# Side-chain swaps in a minibinder against a PTS EIIA domain

Target, a bacterial PTS EIIA type-2 domain-containing protein: MLLREFFAEDAIALDLTSQTKDDLLKELISLLKLDEKSEAMLYKMLKRRENLGSTGIGRGIAIPHCRSLVVNRLRVAFGRKTAGIDYKAIDDKPVQFFFLIVAPPLEVSNQYLPVLGKIAQFAKEEDVPKRLLEITTPQEFLKLIEEKGV

Starting binder, 89 residues in three helices: SVEEEERELLKEARRILKALKGKSKKVLKKAFKKAEKVAKKAVKEAQKALEEAIKKGTKKSKLKAARAANRESVAVFLVYEIEDMIEQQ

The two are predicted to dock like this:
């Protein structure tokens, strides 16, 4: 299983514009191209999950995730906010890089946890935050994912 | 199995929700606070287990992370469902 296979190029945004945590979650959700009702439901689920404990894991990276009926298969997205945003990350620093993961409540393929693990593994590589600031295209993002062997 | 454990966790969550059906807003808010406390603990445990699985890379640590992730998912599900019950009153 290769992590790059889960990212559609149009679900990679290198120029997030939101100024607050709540708006940024909505902007990330829009990358999944769901209808308005599904987006509202997913936002509620992600917001509730964040209130139980921030998914900001440090080093400028967050992995917002949840399970929801609005998807019938695992969906992922990546977003960059170069200026950073207050996300209440565990290291009390701004977050610049966001990996959104949404899975159905009962996952037949058993891909949810392996994908989450690969994203977390990628995110902990020492040079990854710097490299993520330097990419300029979705293809460069995918090449970086592949280079790190995830 | 991890899948069987997830199914059993969901069955228990559904039993809790059934027992709460028709209860007063006061009872539901008390149940919500209890479920929220359990979910916050489950979130922390899942994060810790995932970090350990990344470090060790063993089958045992990955299995522990999978089980912790299931507990988190179900605990969060329960919190959300109780909140919906409160809002529907």
């Amino acid at each position: 299983m290769l992590l790059r296979e889960f990212f559609a190029e149009d679900a990679i945004a290198l120029d997030l514009t939101s100024q607050t945590k709540d708006d940024l979650l909505k902007e990330l959700i829009s990358l999944l191209k769901l209808d308005e009702k599904s987006e509202a439901m997913l936002y509620k689920m992600l917001k509730r999950r964040e209130n139980l404990g921030s998914t900001g894991i440090g080093r400028g990276i967050a992995i917002p995730h949840c399970r929801s009926l609005v998807v019938n298969r695992l969906r992922v997205a990546f977003g960059r906010k170069t200026a950073g945003i207050d996300y209440k990350a565990i290291d009390d620093k701004p977050v610049q890089f966001f990996f959104l993961i949404v899975a159905p409540p009962l996952e037949v393929s058993n891909q949810y946890l392996p994908v989450l693990g690969k994203i977390a593994q990628f995110a902990k590589e020492e040079d990854v935050p710097k490299r993520l600031l330097e990419i300029t295209t979705p293809q460069e993002f995918l090449k970086l994912i592949e280079e790190k062997g995830v | 199995s991890v899948e069987e454990e997830e199914r059993e966790l969901l069955k228990e969550a559904r039993r809790i929700l059934k027992a709460l059906k028709g209860k007063s807003k006061k009872v539901l808010k008390k149940a919500f606070k209890k479920a929220e406390k359990v979910a916050k603990k489950a979130v922390k445990e899942a994060q810790k287990a995932l970090e350990e699985a990344i470090k060790k890379g063993t089958k045992k640590s990955k299995l522990k992370a999978a089980r912790a992730a299931n507990r988190e998912s179900v605990a969060v599900f329960l919190v959300y469902e109780i909140e919906d019950m409160i809002e529907q009153q």

Binder helices 2 and 3 lie against a target helix carrying the basic Lys44, Arg48 and Arg49 and the nonpolar Leu52. Helix 2 also reaches target Leu116 and Ala120, while helix 1 rests on target Leu106. Every structure and binding outcome here comes from computation, not experiment. Each trial edits the template, the best design so far, and is compared with it.

## Trial 1: Glu6Ala and Ile54Lys

With Glu6Ala and Ile54Lys together, predicted affinity falls sharply. In the template, Glu6 on helix 1 touches target Leu106, and Ile54 on helix 2 covers target Ala120. The variant has no reliable pose. A charge beside that alanine may be costly, but this trial cannot separate the swaps.

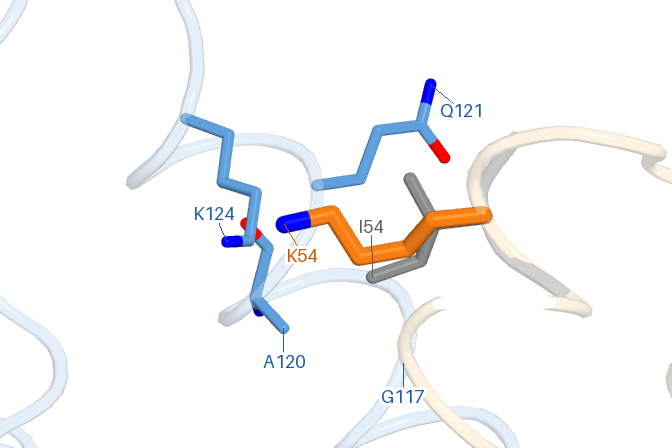
Ile54Lys, overlaid on the earlier pose, with the old side chain gray, the new one orange and target Gly117, Ala120, Gln121 and Lys124 blue. Dashes in these pictures mark polar contacts in a single prediction; a bond that most other predictions lack is treated as absent in the text.

## Trial 2: Ala39Leu

Ala39Leu ranks lower. Either side chain on helix 2 meets target Leu52, but with leucine the pose shifts and binder Val76 loses that same residue. The extra bulk probably crowds a close fit, and new contacts elsewhere do not compensate.

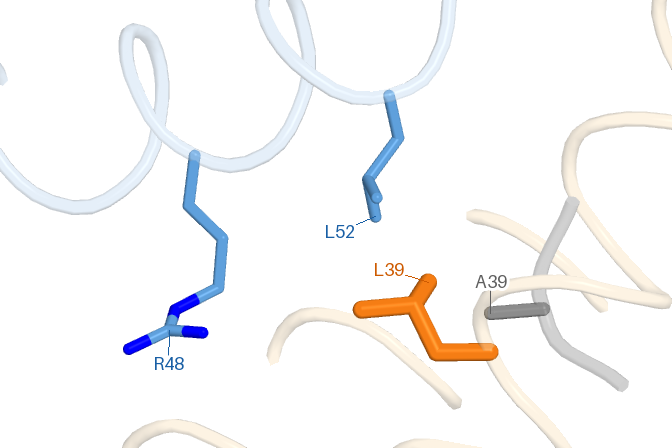
Ala39Leu beside target Arg48 and Leu52.

## Trial 3: Glu51Val

Predicted affinity rises with Glu51Val, which enters the template. The helix 2 glutamate only grazes target Lys124; valine lightly touches target Ile57 and Ile90. Binder Gln47 gains hydrogen bonds to the target backbone at Ser54 and Gly56, and binder Val43 meets target Gly53. A small nonpolar side chain may let the helix settle against this loop.

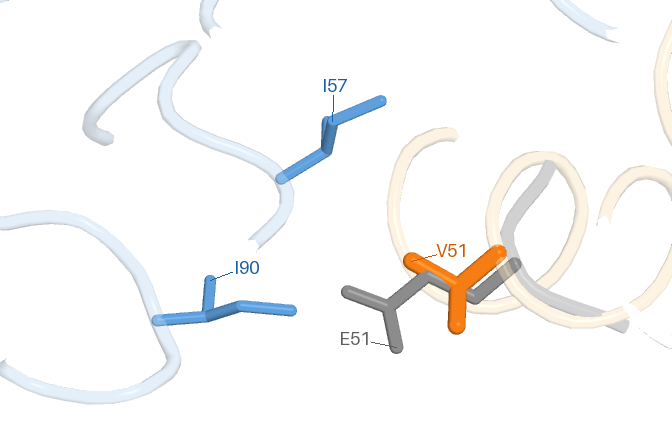
Glu51Val near target Ile57 and Ile90, with the old binder overlaid on the new pose.

## Trial 4: Leu10Val

Leu10Val leaves predicted affinity about level and is not kept. Both side chains reach target Leu106 from helix 1, suggesting that a shorter hydrophobic residue suffices. An added hydrogen bond from the binder's Tyr80 backbone to target Arg48 brings no evident benefit.

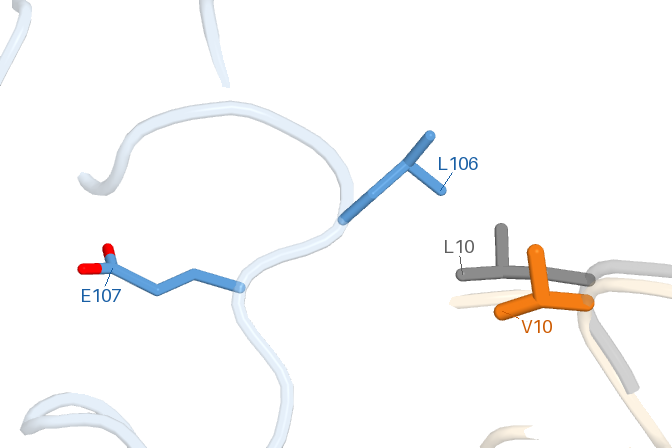
Leu10Val beside target Leu106 and Glu107.

## Trial 5: Ser73Phe

Ser73Phe ranks about the same, so serine stays. In this template, Ser73 on helix 3 only brushes the target, whereas the ring lies against target His65, Cys66, Arg67 and Tyr112. Binder Tyr80 loses its hydrogen bond to the backbone of target Arg49, which may offset the added packing.

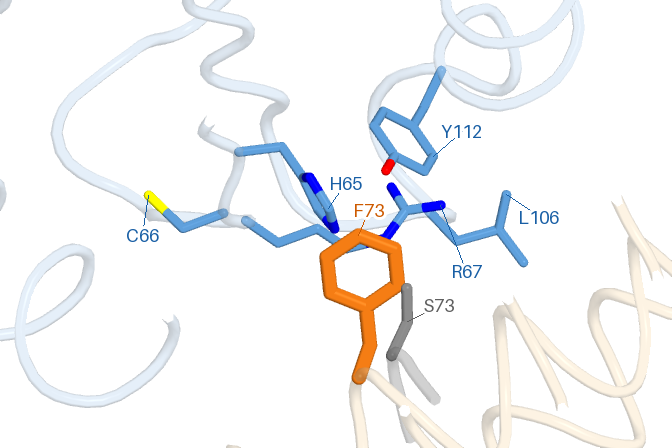
Ser73Phe among target His65, Cys66, Arg67, Leu106 and Tyr112.

## Trial 6: Leu50Asp

Predicted affinity falls steeply with Leu50Asp. Leucine on helix 2 sits against target Leu116; aspartate gives up that contact and scarcely reaches target Ile57. Binder Ala39 also parts from target Leu52. A short, charged side chain probably pays to shed water here while finding little to pair with.

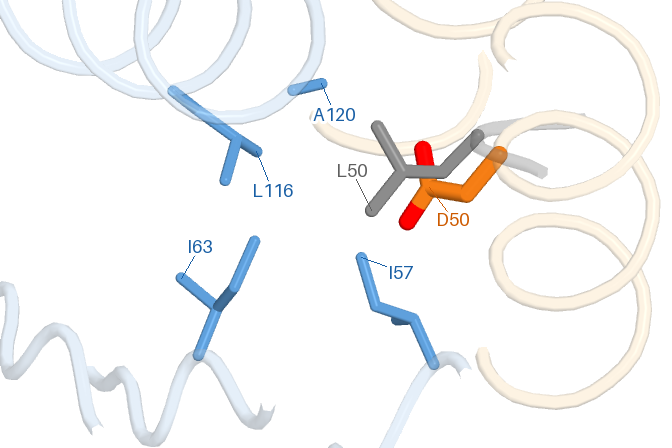
Leu50Asp facing target Ile57, Ile63, Leu116 and Ala120.

## Trial 7: Val51Lys and Glu72Val

The pair Val51Lys and Glu72Val ranks lower. Lys51 leans on target Ile90. On helix 3, Glu72 forms a salt bridge with target Arg49 and a hydrogen bond with target His65, while valine offers only packing against the arginine. Losing those polar bonds is a plausible cause, though the pose also shifts and neither swap is isolated.

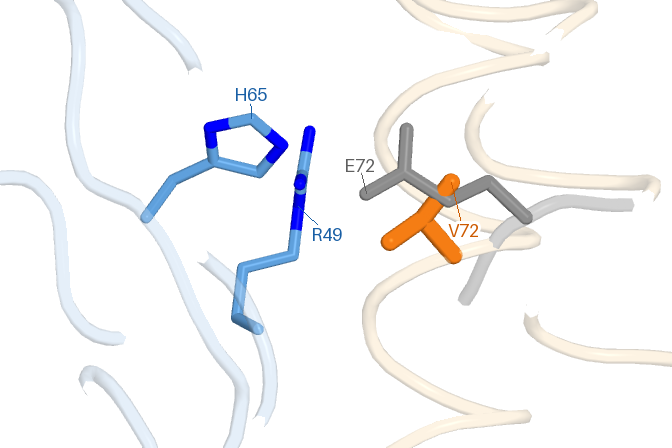
Glu72Val beside target Arg49 and His65.

## Trial 8: Glu72Asn

Glu72Asn ranks far lower. Shorter and neutral, asparagine hardly reaches target Arg49 or His65, and both bonds disappear. This single swap suggests that polarity is insufficient without glutamate's charge and length. The contacts leave unclear why the preceding pair costs less.

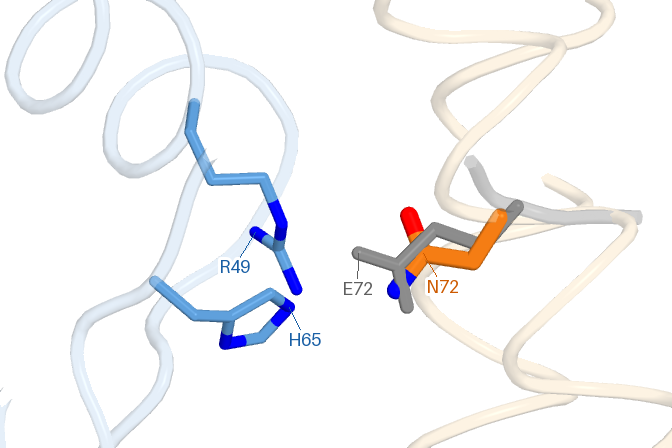
Glu72Asn beside target Arg49 and His65.

## Trial 9: Glu87Tyr

With Glu87Tyr, predicted affinity is essentially unchanged, and the template stands. Glu87, near the end of helix 3, pairs with target Lys44; tyrosine finds no lasting partner. This salt bridge appears dispensable, perhaps because water competes well for charges at the interface rim.

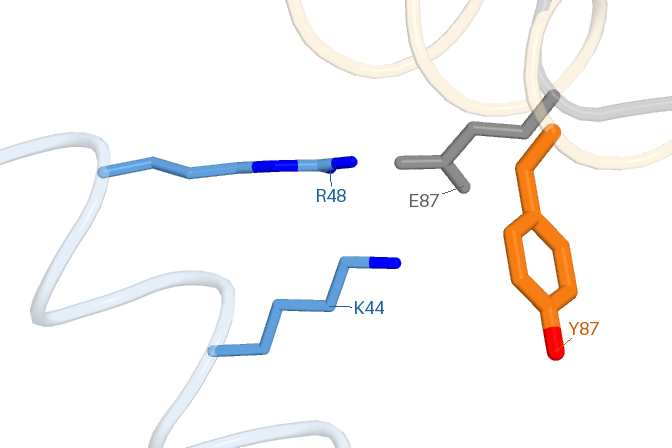
Glu87Tyr near target Lys44 and Arg48.

## Trial 10: Glu6Ala and Lys62Tyr

Together, Glu6Ala and Lys62Tyr rank higher, and both are carried forward. Ala6 retains the contact with target Leu106. On helix 3, Tyr62 rests against target Gln121, which lysine only skims. Binder Leu10, Ile54 and Ser73 gain contacts with target Glu107, Ala123 and Arg67, respectively.

The broad ring may supply useful packing, but the credit belongs to the pair. Since Ala6 is tolerated here, Ile54Lys becomes the likelier problem in trial 1.

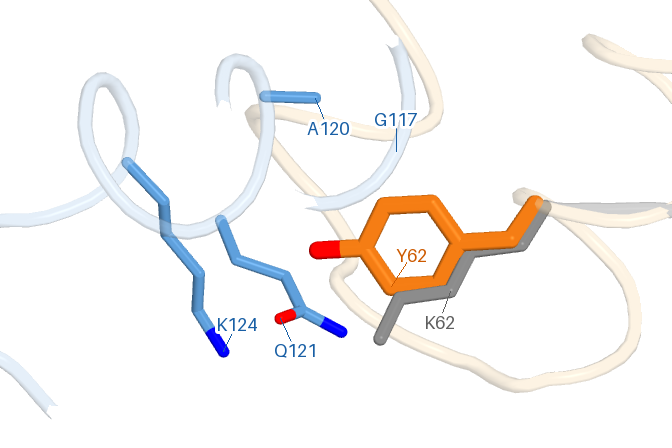
Lys62Tyr near target Gly117, Ala120, Gln121 and Lys124.

## Trial 11: Lys40Phe

Lys40Phe brings a large fall in predicted affinity. The helix 2 lysine lies against target Leu52, probably through its flexible carbon chain, while the rigid ring makes only glancing contact. Binder Leu10 and Arg14 also lose target Glu107. Greater hydrophobicity seems of little use when the shape fits poorly.

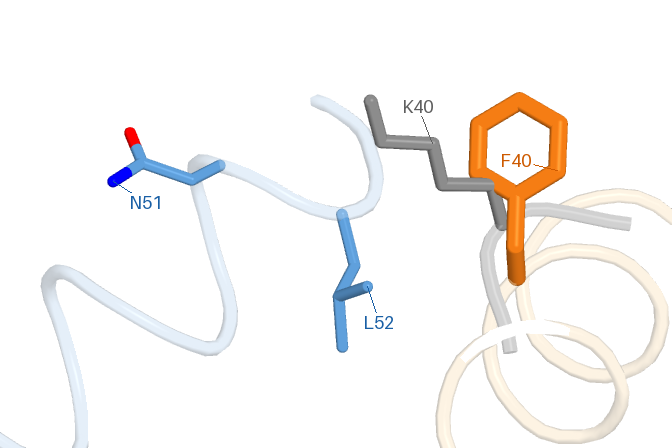
Lys40Phe beside target Asn51 and Leu52.

## Trial 12: Ile54Lys and Val76Leu

Combining Ile54Lys with Val76Leu ranks far lower. In the template, Ile54 nestles against target Ala120, Ala123 and Lys124, and Val76 on helix 3 touches target Leu52. The variant cannot be placed reliably. Both Lys54 variants share this result, suggesting a need for nonpolar packing there, although that swap is not tested alone.

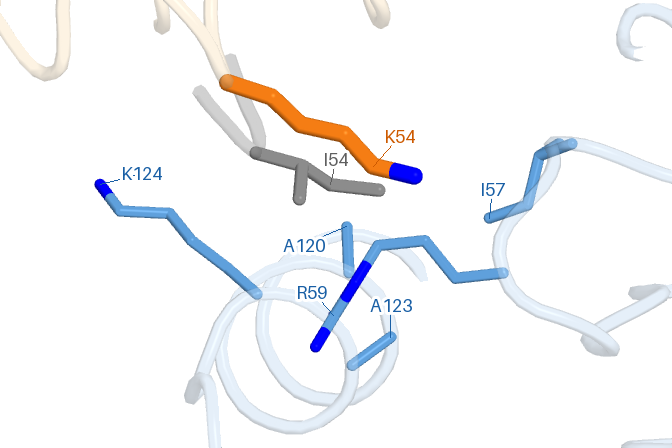
Ile54Lys among target Ile57, Arg59, Ala120, Ala123 and Lys124.

## Trial 13: Ala39Phe and Ala69Arg

Predicted affinity falls a long way with Ala39Phe and Ala69Arg. Template Ala39 lightly touches target Leu52, and Ala69 on helix 3 just reaches target Tyr112, Leu113 and Leu116. No dependable pose emerges. Phenylalanine may crowd position 39, as leucine seems to, or arginine may push bulk and charge into a nonpolar patch.

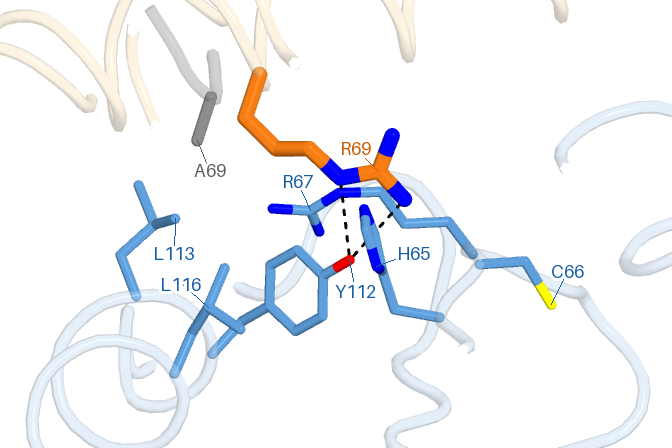
Ala69Arg near target His65, Arg67, Tyr112, Leu113 and Leu116.

## Trial 14: Val43Asp and Gln47Tyr

The variant with Val43Asp and Gln47Tyr ranks much lower. On helix 2, Val43 fits against target Arg49, Leu52 and Gly53, while Gln47 bonds to the backbone of target Ser54 and Gly56 and touches target Ile57 and Ile90. The new pose is uncertain. Burying a charge, or replacing a slender amide with a ring, could each disrupt this fit.

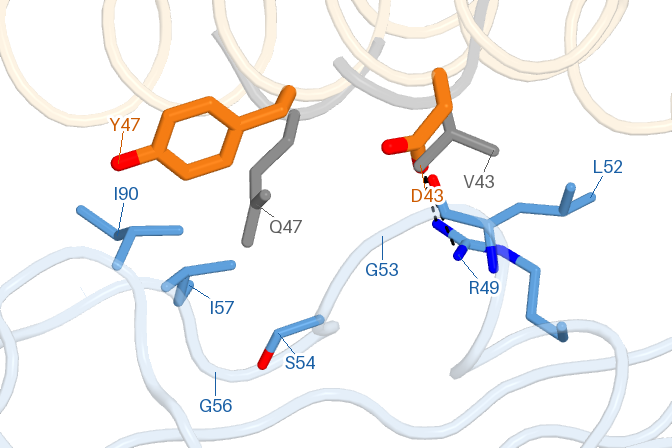
Val43Asp and Gln47Tyr with target Arg49, Leu52, Gly53, Ser54, Gly56, Ile57 and Ile90.

## Trial 15: Leu63Lys

With Leu63Lys, predicted affinity falls heavily. Neither side chain on helix 3 makes sustained contact with the target, so direct contacts do not explain the result. Small rearrangements occur around binder Gln47, Tyr80 and Glu87. Leucine might support the binder's own fold, but that is conjecture.

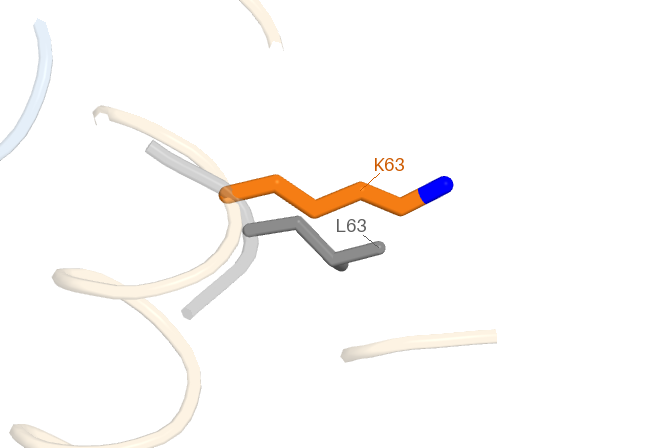
Leu63Lys, with no target residue close enough to draw.

## Trial 16: Val2Ile

Val2Ile ranks level with the template and is not adopted. At the start of helix 1, both side chains only brush target Leu113, so the extra carbon apparently buries little surface.

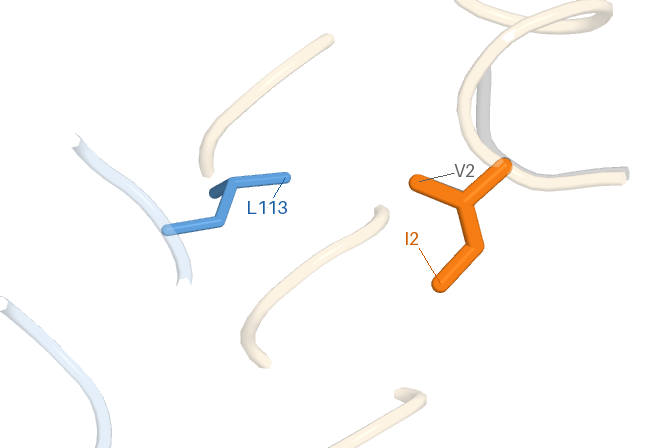
Val2Ile near target Leu113.

## Trial 17: Gly57Lys and Glu72Met

Gly57Lys with Glu72Met ranks far lower. Binder position 57, in a loop, trades faint contact with target Lys124 for faint contact with target Gln121. Methionine has length but no charge, and loses the bonds to target Arg49 and His65. That agrees with the other Glu72 swaps, though replacing a flexible glycine may also contribute.

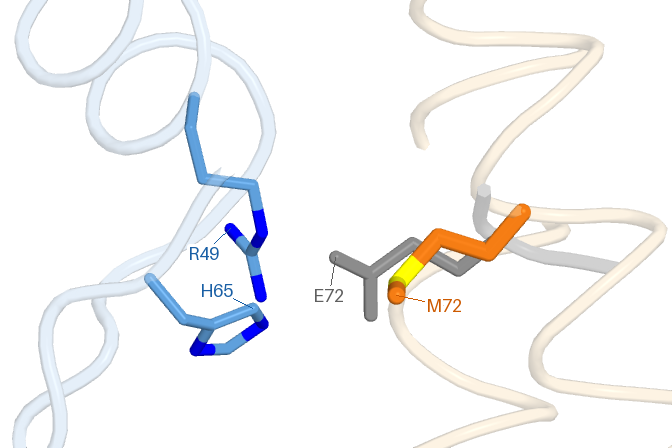
Glu72Met beside target Arg49 and His65.

## Trial 18: Ala65Leu

With Ala65Leu, predicted affinity rises, and the swap is kept. Alanine on helix 3 has no consistent target contact; leucine reaches target Leu116, probably filling a nonpolar gap. Binder Asn70 and the backbone of binder Lys55 gain hydrogen bonds to target Asn110 and Lys124, respectively, although binder Gln47 loses target Gly56, Ile57 and Ile90.

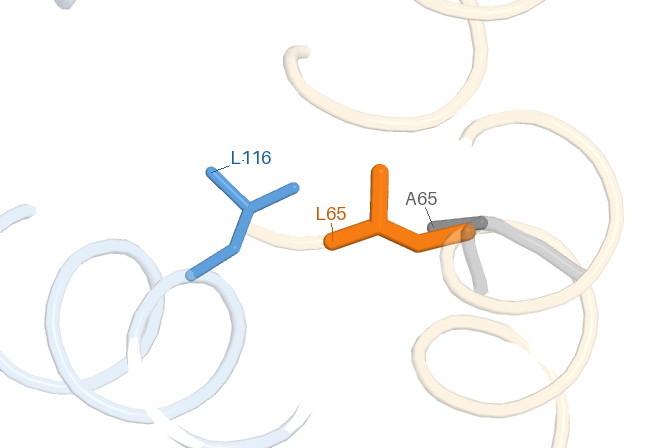
Ala65Leu beside target Leu116.

## Glu6Ala, Glu51Val, Lys62Tyr and Ala65Leu combined

The best design overall carries these four swaps and ranks far higher than the start, with a confidently predicted interface.

Final sequence: SVEEEARELLKEARRILKALKGKSKKVLKKAFKKAEKVAKKAVKEAQKALVEAIKKGTKKSYLKLARAANRESVAVFLVYEIEDMIEQQ

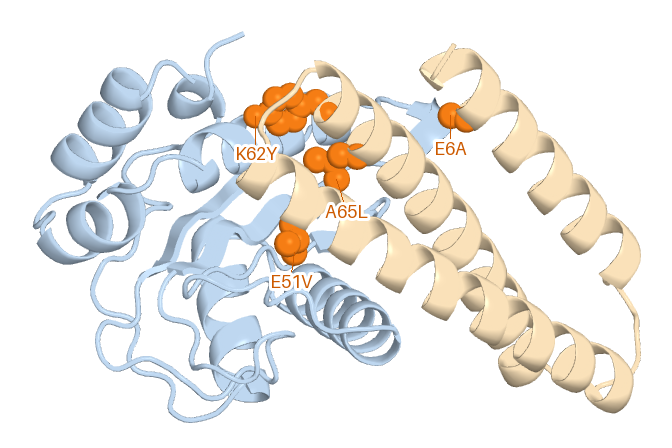
The whole final complex, with the target pale blue, the binder pale orange and side chains that differ from the start as orange spheres.

## What this target wants from a binder

The predictions favor nonpolar side chains along the target helix bearing Leu116 and Ala120: leucines at binder positions 50 and 65 and, less directly supported, isoleucine at 54. Valine is preferred to glutamate at binder position 51, and Tyr62 is favored in combination with Ala6.

The clearest polar preference is binder Glu72, pairing with target Arg49 and His65. Around target Leu52, the models favor a close fit from binder Ala39 and Lys40. Binder Val43 and Val76 complete that cluster, and Gln47 bonds to the neighboring target loop, though these three are changed only in paired swaps. Binder positions 2, 10, 73 and 87 tolerate the replacements tried without improving.

For predicted affinity, the changes to avoid are placing charge against the nonpolar patch, adding bulk at binder positions 39 and 40, removing the Glu72 carboxylate, and putting lysine at binder position 63, even though it lies off the interface.